Researcher: The target is a nucleotidyltransferase domain-containing protein from the PVC group.

Target sequence: MIMRQVQQYVDRLADQFHPERVILFGSMAEGRATADSDVDLMVVMAGAQNGADRALEIRRRIPRSFPLDLIVKTPGEVRRGVQDRDGFICSVLERGKVLYEKRR

Starting minibinder sequence: QVAEILKKINLKDFKDEEIISIFIDLFIYVTEKAYKKIKSIEELKKYASEVMKELQKAFKKYPPEVRKKFAKRLSRKYRDALWYGRLSLKRRKQ

Structure prediction before any mutation:
Amino acid sequence: MIMRQVQQYVDRLADQFHPERVILFGSMAEGRATADSDVDLMVVMAGAQNGADRALEIRRRIPRSFPLDLIVKTPGEVRRGVQDRDGFICSVLERGKVLYEKRR
Amino acid sequence: QVAEILKKINLKDFKDEEIISIFIDLFIYVTEKAYKKIKSIEELKKYASEVMKELQKAFKKYPPEVRKKFAKRLSRKYRDALWYGRLSLKRRKQ
């Protein structure tokens, strides 16, 4: 199924990039996905000052078989988003499904 | 802006489907920066529409079928951006 493919992708991502978290968000996380829905992932990892460049790096190294949106944030950016009551960050944290979380 | 970011990316190594996704990532990245700065949803609509125009212009060199797939995904992400913007405005006023 598509979720098995998503989890396999996330596992490969975590193995190569060692993020703090990978969170599924959007329609798929909310149970309203259609056949045309994207997989929306937020990758929280340190050192990603330019999230767009980090997303490109991930796309070059980890092939995928489904339409995928990749948003990379640092833990600091996530904390600031929560403090600022940012609708996007807060929605991802409140409505998303954590597919990977690093052990402490 | 968008054009400057796209010049730094070597797109030759990516298949058309990945290029679509990269452009969508860029739309999300650029528009999310606006959520804490906008004062109204009308301001966000104007900004997001300008970003969409820039991306679509950069995408004109691709075949019609690829452009159609991009436009369809972009339209969905535009609607998502408006939803996140409305939520951000609501949260700041509480």

Modeller: All structures and outcomes here are computed predictions, and real binding may differ.

Researcher: In the first trial, which direction does binding move with F14Y+D25N?

Modeller: Downward, in the prediction, so the starting design remains the incumbent. Binder F14 rests against target R59 and R60, whereas tyrosine hydrogen bonds to R60. Binder N25 keeps the aspartate's hydrogen bond to the target L70 backbone but loses its salt bridge to R59. Removing a negative charge beside that arginine may be costly, though either replacement could be responsible.

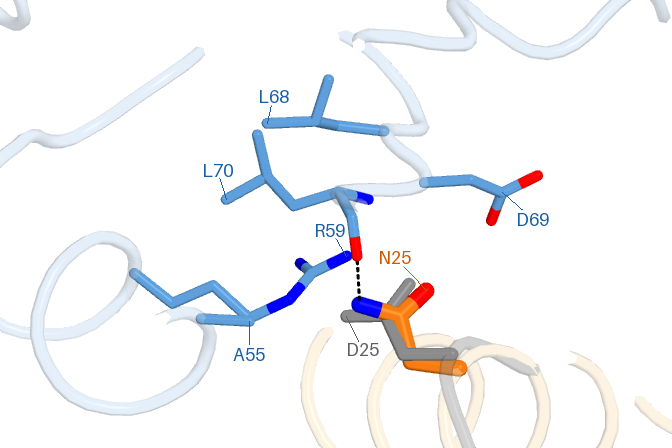
D25N is shown with the old side chain gray, the new one orange, and target residues including R59, D69 and L70 blue. Dashes in these pictures mark polar contacts in a single prediction; the discussion ignores those that don't recur across predictions.

Researcher: Where does the E18A+K77R variant land relative to the incumbent?

Modeller: Far below it, as modelled. Binder E18 forms salt bridges with target R59 and R64, while alanine only grazes R64. Binder K77 pairs with target D38, D40 and D69, and arginine misses D40. Each replacement gives up some charge pairing, so I cannot divide the blame.

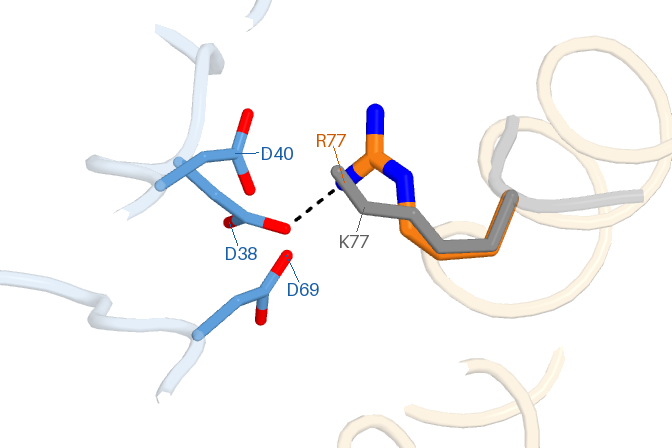
K77R is shown with target D38, D40 and D69.

Researcher: Is E18P+I28V likely to be harmful to binding?

Modeller: Yes, it is predicted to be very harmful. Proline removes binder E18's salt bridges to target R59 and R64, and may also distort helix 2. Further along that helix, I28 lies against target D69 and I71, while the shorter valine scarcely reaches I71.

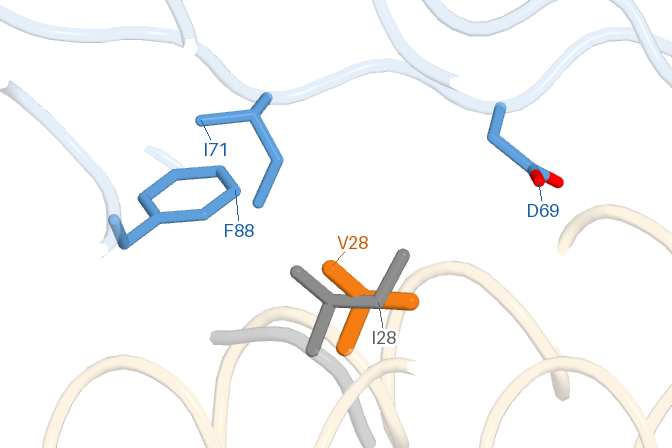
I28V is shown with target D69, I71 and F88.

Researcher: Which way does binding move with S21E+K36T?

Modeller: Upward, by prediction, and this becomes the incumbent. In binder helix 2, S21 only hydrogen bonds to target R64. The longer, charged glutamate forms salt bridges with R59 and R64, lies against P67 and L68, and hydrogen bonds to the L68 backbone, although binder E18 loses hold of R59. Binder T36 meets target D84 and D86, where lysine had no lasting contact. Either replacement could supply the gain.

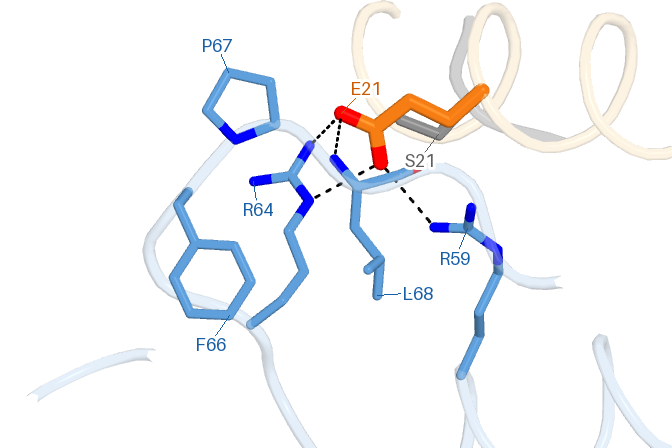
S21E is shown with target R59, R64, P67 and L68.

Researcher: Where does I22Y land against the incumbent?

Modeller: Far below it in predicted binding. Binder I22, in helix 2, sits against target L56 and R59. Tyrosine keeps L56, reaches A52 and hydrogen bonds to D53, but leaves R59. Binder E21 and D25 also lose their packing against target P67 and L70, respectively. I infer that the large ring disturbs the fit of the helix.

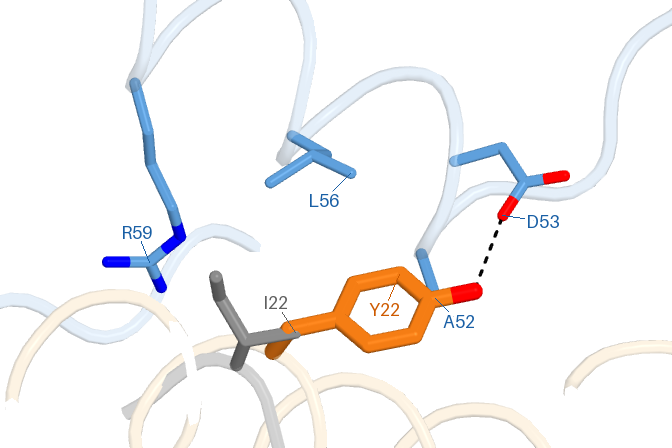
I22Y is shown with target A52, D53, L56 and R59.

Researcher: Is Y84N+L87M likely to hurt binding?

Modeller: Yes, a large loss is expected. In binder helix 4, Y84 covers target G87, F88 and S91, while asparagine retains only F88. Binder L87 rests on target G87, which methionine merely brushes. Losing the broad aromatic surface is a plausible cause, though this trial does not isolate it.

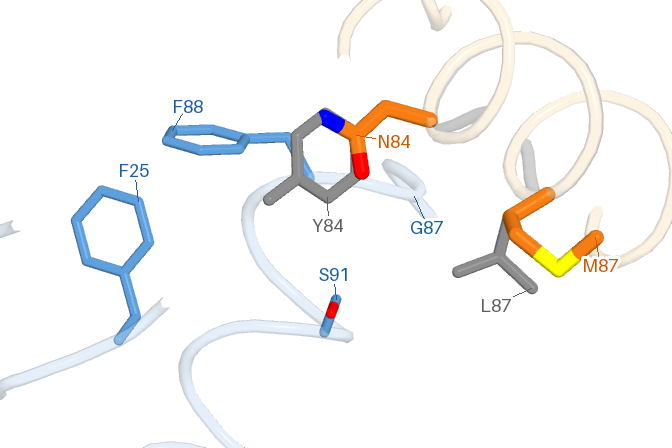
Y84N+L87M is shown with target F25, G87, F88 and S91.

Researcher: Which direction does binding take with F14L+I22A?

Modeller: Downward, as computed. Binder F14, in the loop before helix 2, spans target L56, R59 and R60, but leucine reaches only R60. Alanine at binder position 22 hardly meets L56 and R59, which isoleucine covers. The smaller side chains probably leave this face of the target helix poorly packed.

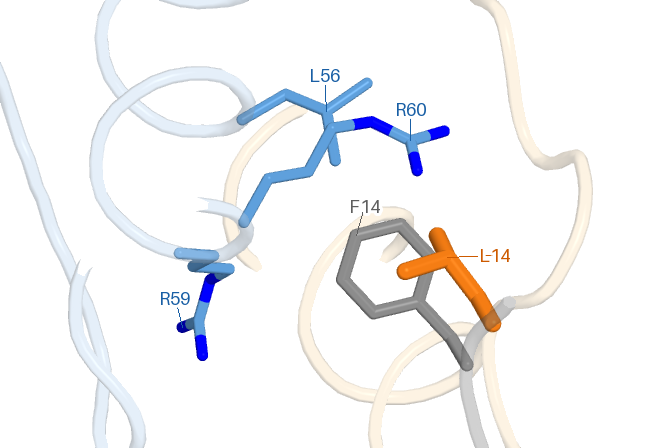
F14L is shown with target L56, R59 and R60.

Researcher: Where does F14N+E21H stand relative to the incumbent?

Modeller: Below it, in the prediction. Binder N14 keeps none of the phenylalanine's packing. Binder H21 retains the contacts with target P67 and L68 and hydrogen bonds to D69, but lacks the salt bridges to R59 and R64. Binder E18 picks up those arginines, apparently without making up for the combined losses.

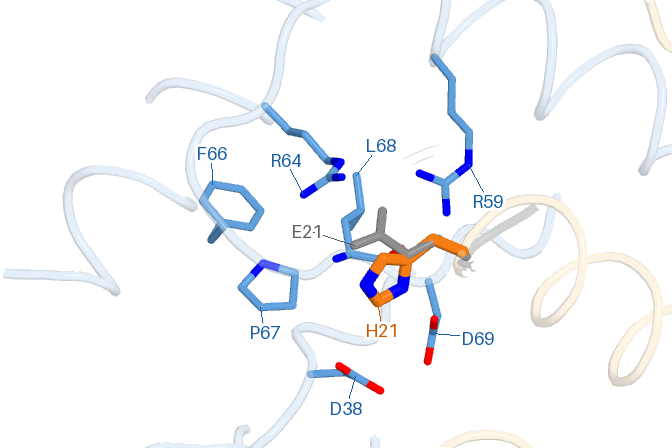
E21H is shown with target R59, R64, P67, L68 and D69.

Researcher: Is Y29A+R91A likely to be harmful?

Modeller: No, it is predicted to be neutral, and the incumbent stays. Binder position 29 trades packing against target A52 for a faint touch on I71. In helix 4, A91 keeps the arginine's contact with target R85 but loses C90 and the salt bridge to E94. Those contacts seem dispensable.

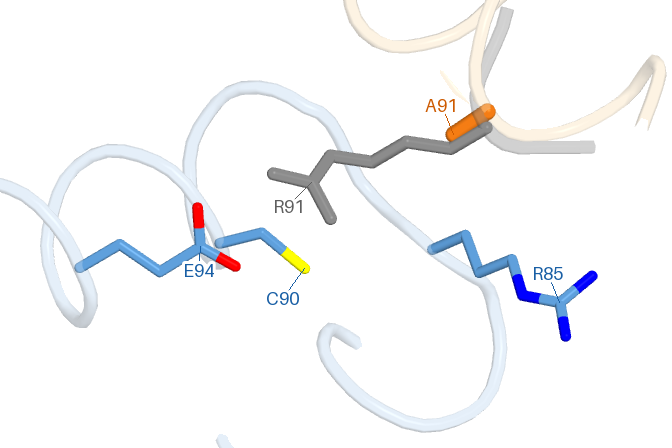
R91A is shown with target R85, C90 and E94.

Researcher: Which way does binding go with D25Y+K77N?

Modeller: Sharply downward, as modelled. Binder Y25 spreads over target A52, A55, L70 and I71 and hydrogen bonds to the A52 backbone, but gives up the R59 salt bridge and the L70 backbone bond. Binder N77 offers a hydrogen bond to target D69 in place of salt bridges to D40 and D69. The extra packing appears a poor exchange for complementary charges.

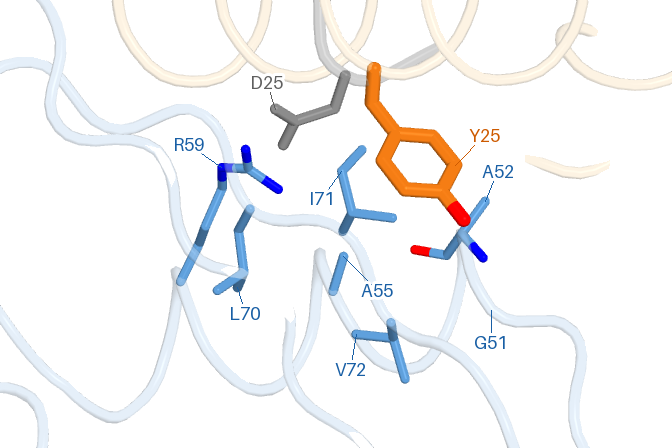
D25Y is shown with target A52, A55, R59, L70 and I71.

Researcher: Where does N10W land relative to the incumbent?

Modeller: On par in predicted binding, so it is not kept. This binder loop position hydrogen bonds to target R60 through its backbone with either residue, which may explain why the side chain matters little.

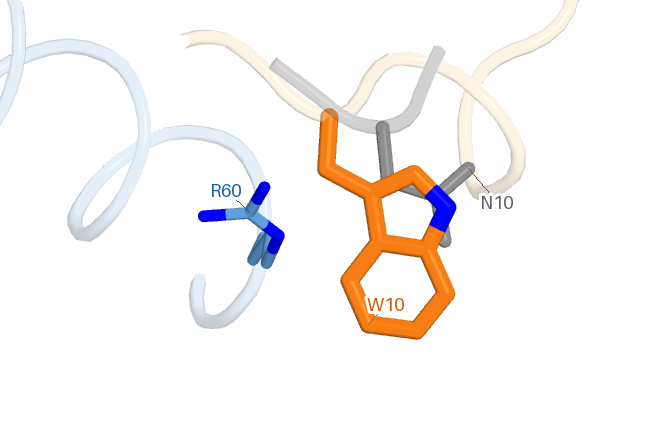
N10W is shown with target R60.

Researcher: Is L87Y likely to harm binding?

Modeller: No, the expected effect is neutral, and leucine stays. In binder helix 4, tyrosine keeps the contact with target G87, adds S91 and hydrogen bonds to E94. Elsewhere, binder Y29 loses target A52 and binder Y35 loses target D86, so gains and losses may cancel.

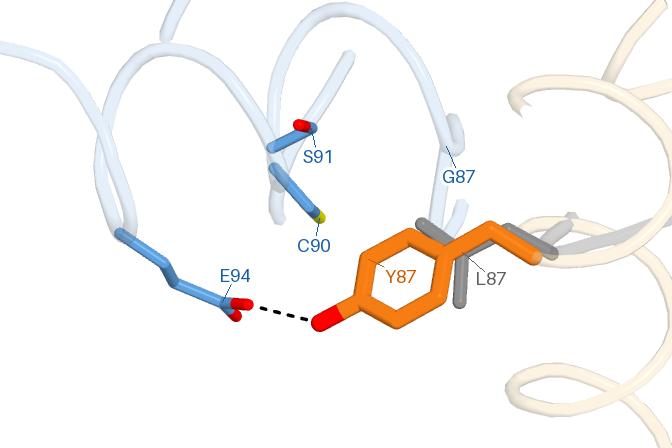
L87Y is shown with target G87, S91 and E94.

Researcher: Which direction does binding move with Y29Q?

Modeller: Upward, by prediction, and Y29Q joins the incumbent. In binder helix 2, tyrosine simply leans on target A52. Glutamine fits against G51 and A52 and hydrogen bonds to the A52 backbone, while binder E18 regains its salt bridge to target R59. A slim, flexible amide may suit the accessible backbone around these small residues.

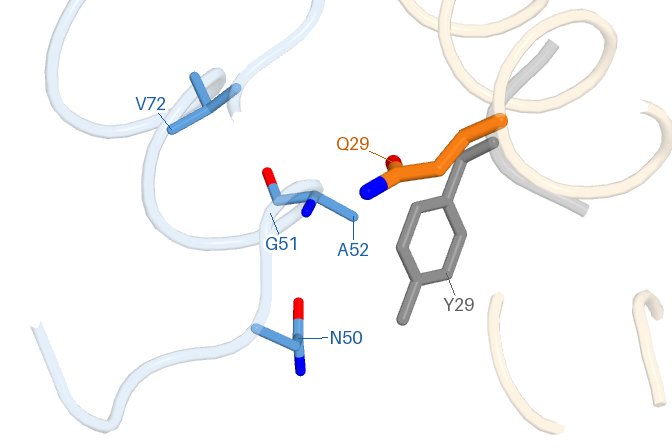
Y29Q is shown with target G51, A52 and V72.

Researcher: Where does E32V land against the incumbent?

Modeller: Below it, as computed. Binder E32, in helix 2, touches target F88 and forms a salt bridge with K73, though it lies near the like-charged D86. Valine keeps only F88, and binder E18 loses its bridge to target R59. Leaving the target lysine without a polar partner may outweigh any relief from repulsion.

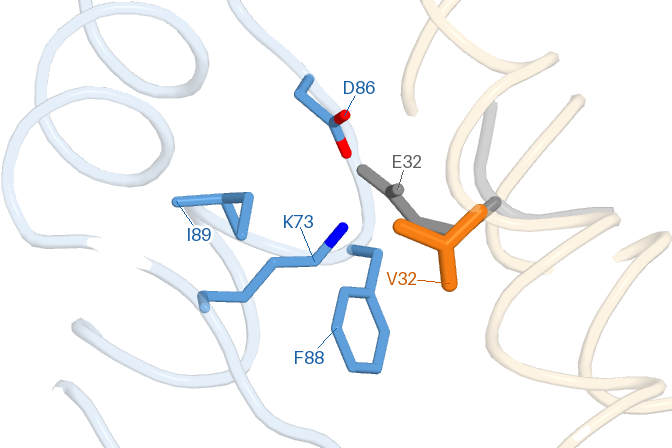
E32V is shown with target K73, D86 and F88.

Researcher: Is R76K likely to be harmful to binding?

Modeller: No, it is modelled as neutral, and the incumbent is unchanged. Binder R76, in helix 4, forms a salt bridge with target D38, whereas lysine finds no stable partner. That bridge may be redundant, since the binder has other basic residues near this acidic patch.

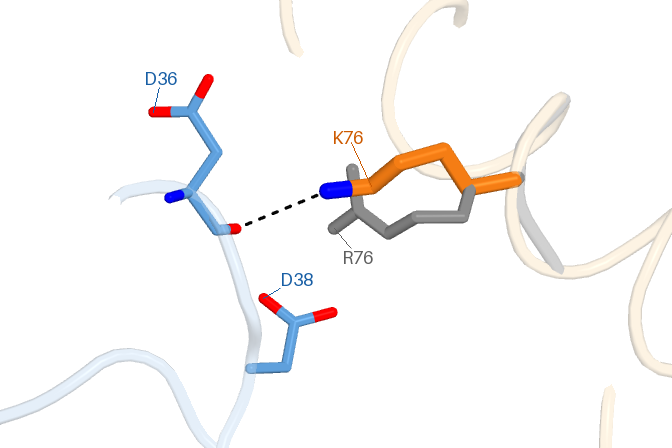
R76K is shown with target D36 and D38.

Researcher: Which way does binding move with E32S+L87E?

Modeller: Upward, in the prediction, and both replacements enter the incumbent. Binder S32 hydrogen bonds to target K73 and still touches F88, without placing a negative charge beside D86. Binder E87 only skims target G87 and S91, where leucine rested on G87. Binder Q29 also shifts its hydrogen bond from the backbone of target A52 to that of V72. An uncharged polar partner for K73 could explain the gain, but neither replacement is tested alone.

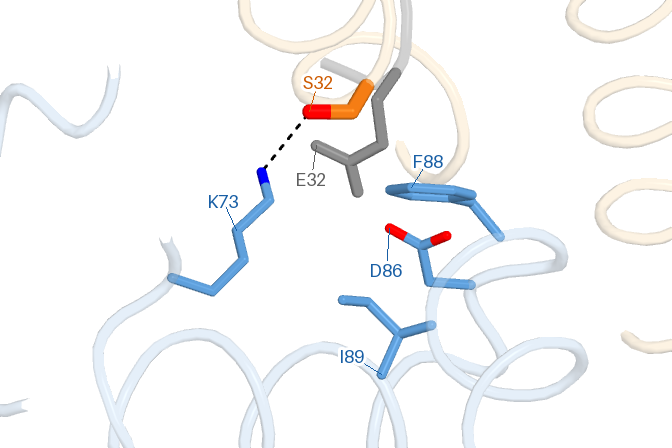
E32S is shown with target K73, D86 and F88.

Researcher: Where does D13E stand relative to the incumbent?

Modeller: On par, as predicted, so it is not carried forward. Binder D13 has no persistent target contact in the incumbent, while the longer glutamate forms a salt bridge with target R60. Binder N10, in the same loop, loses its backbone hydrogen bond to R60, so one interaction may simply replace another.

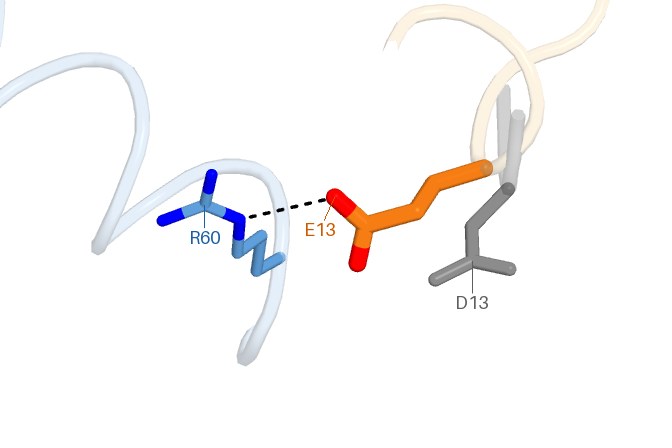
D13E is shown with target R60.

Researcher: Is K77E likely to hurt binding?

Modeller: Yes, the predicted loss is large, and lysine stays. Binder K77 forms salt bridges with target D38, D40 and D69. The variant cannot be placed reliably on the target, so its contacts are unknown, but a glutamate among those aspartates would presumably be repelled.

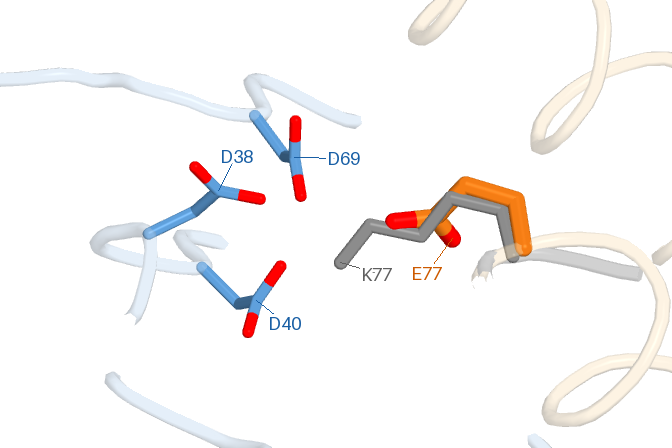
K77E is shown with target D38, D40 and D69, with the variant overlaid on the incumbent's pose.

Researcher: Which design is best overall?

Modeller: The one carrying S21E+Y29Q+E32S+K36T+L87E. It is predicted to bind far better than the start, and its interface is modelled with confidence.

Final sequence: QVAEILKKINLKDFKDEEIIEIFIDLFIQVTSKAYTKIKSIEELKKYASEVMKELQKAFKKYPPEVRKKFAKRLSRKYRDALWYGRESLKRRKQ

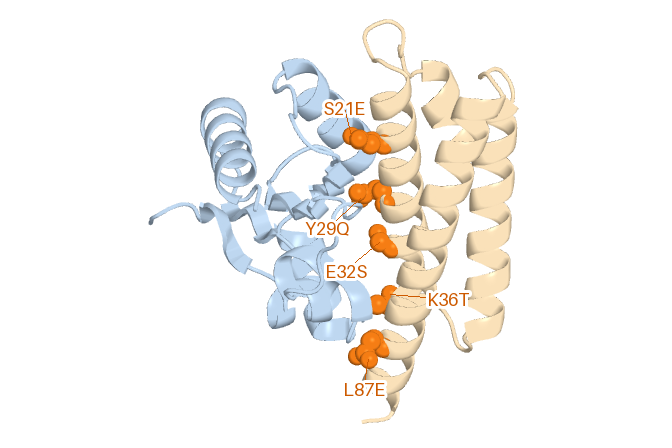
The whole final complex is shown with the target pale blue, the binder pale orange, and side chains that differ from the start as orange spheres.

Researcher: What does this target want from a binder?

Modeller: The predictions favor matching its oppositely charged patches. Acidic residues at binder positions 18, 21 and 25 face the patch formed by target R59 and R64, with E21 and D25 also bonding to the backbone of the target strand. Target D38, D40 and D69 call for a positive charge at binder position 77, where lysine fares best among the designs tried.

Around those charges, the predictions favor close packing from binder F14, I22, I28 and Y84. They also favor glutamine at 29 to reach the target backbone, a small polar residue at 32 to meet target K73, and threonine at 36. Many of these preferences come from paired replacements, so their individual weights are uncertain. Binder positions 10, 13, 76, 87 and 91 appear more tolerant, and extra contacts at 13 or 87 bring no predicted benefit.

The changes to avoid in the binder are reversing the charge at 77, putting a bulky ring at 22 and leaving only a nonpolar side chain at 32. The paired trials also argue against removing the acids at 18, 21 and 25, or shrinking the packing residues at 14, 22, 28 and 84.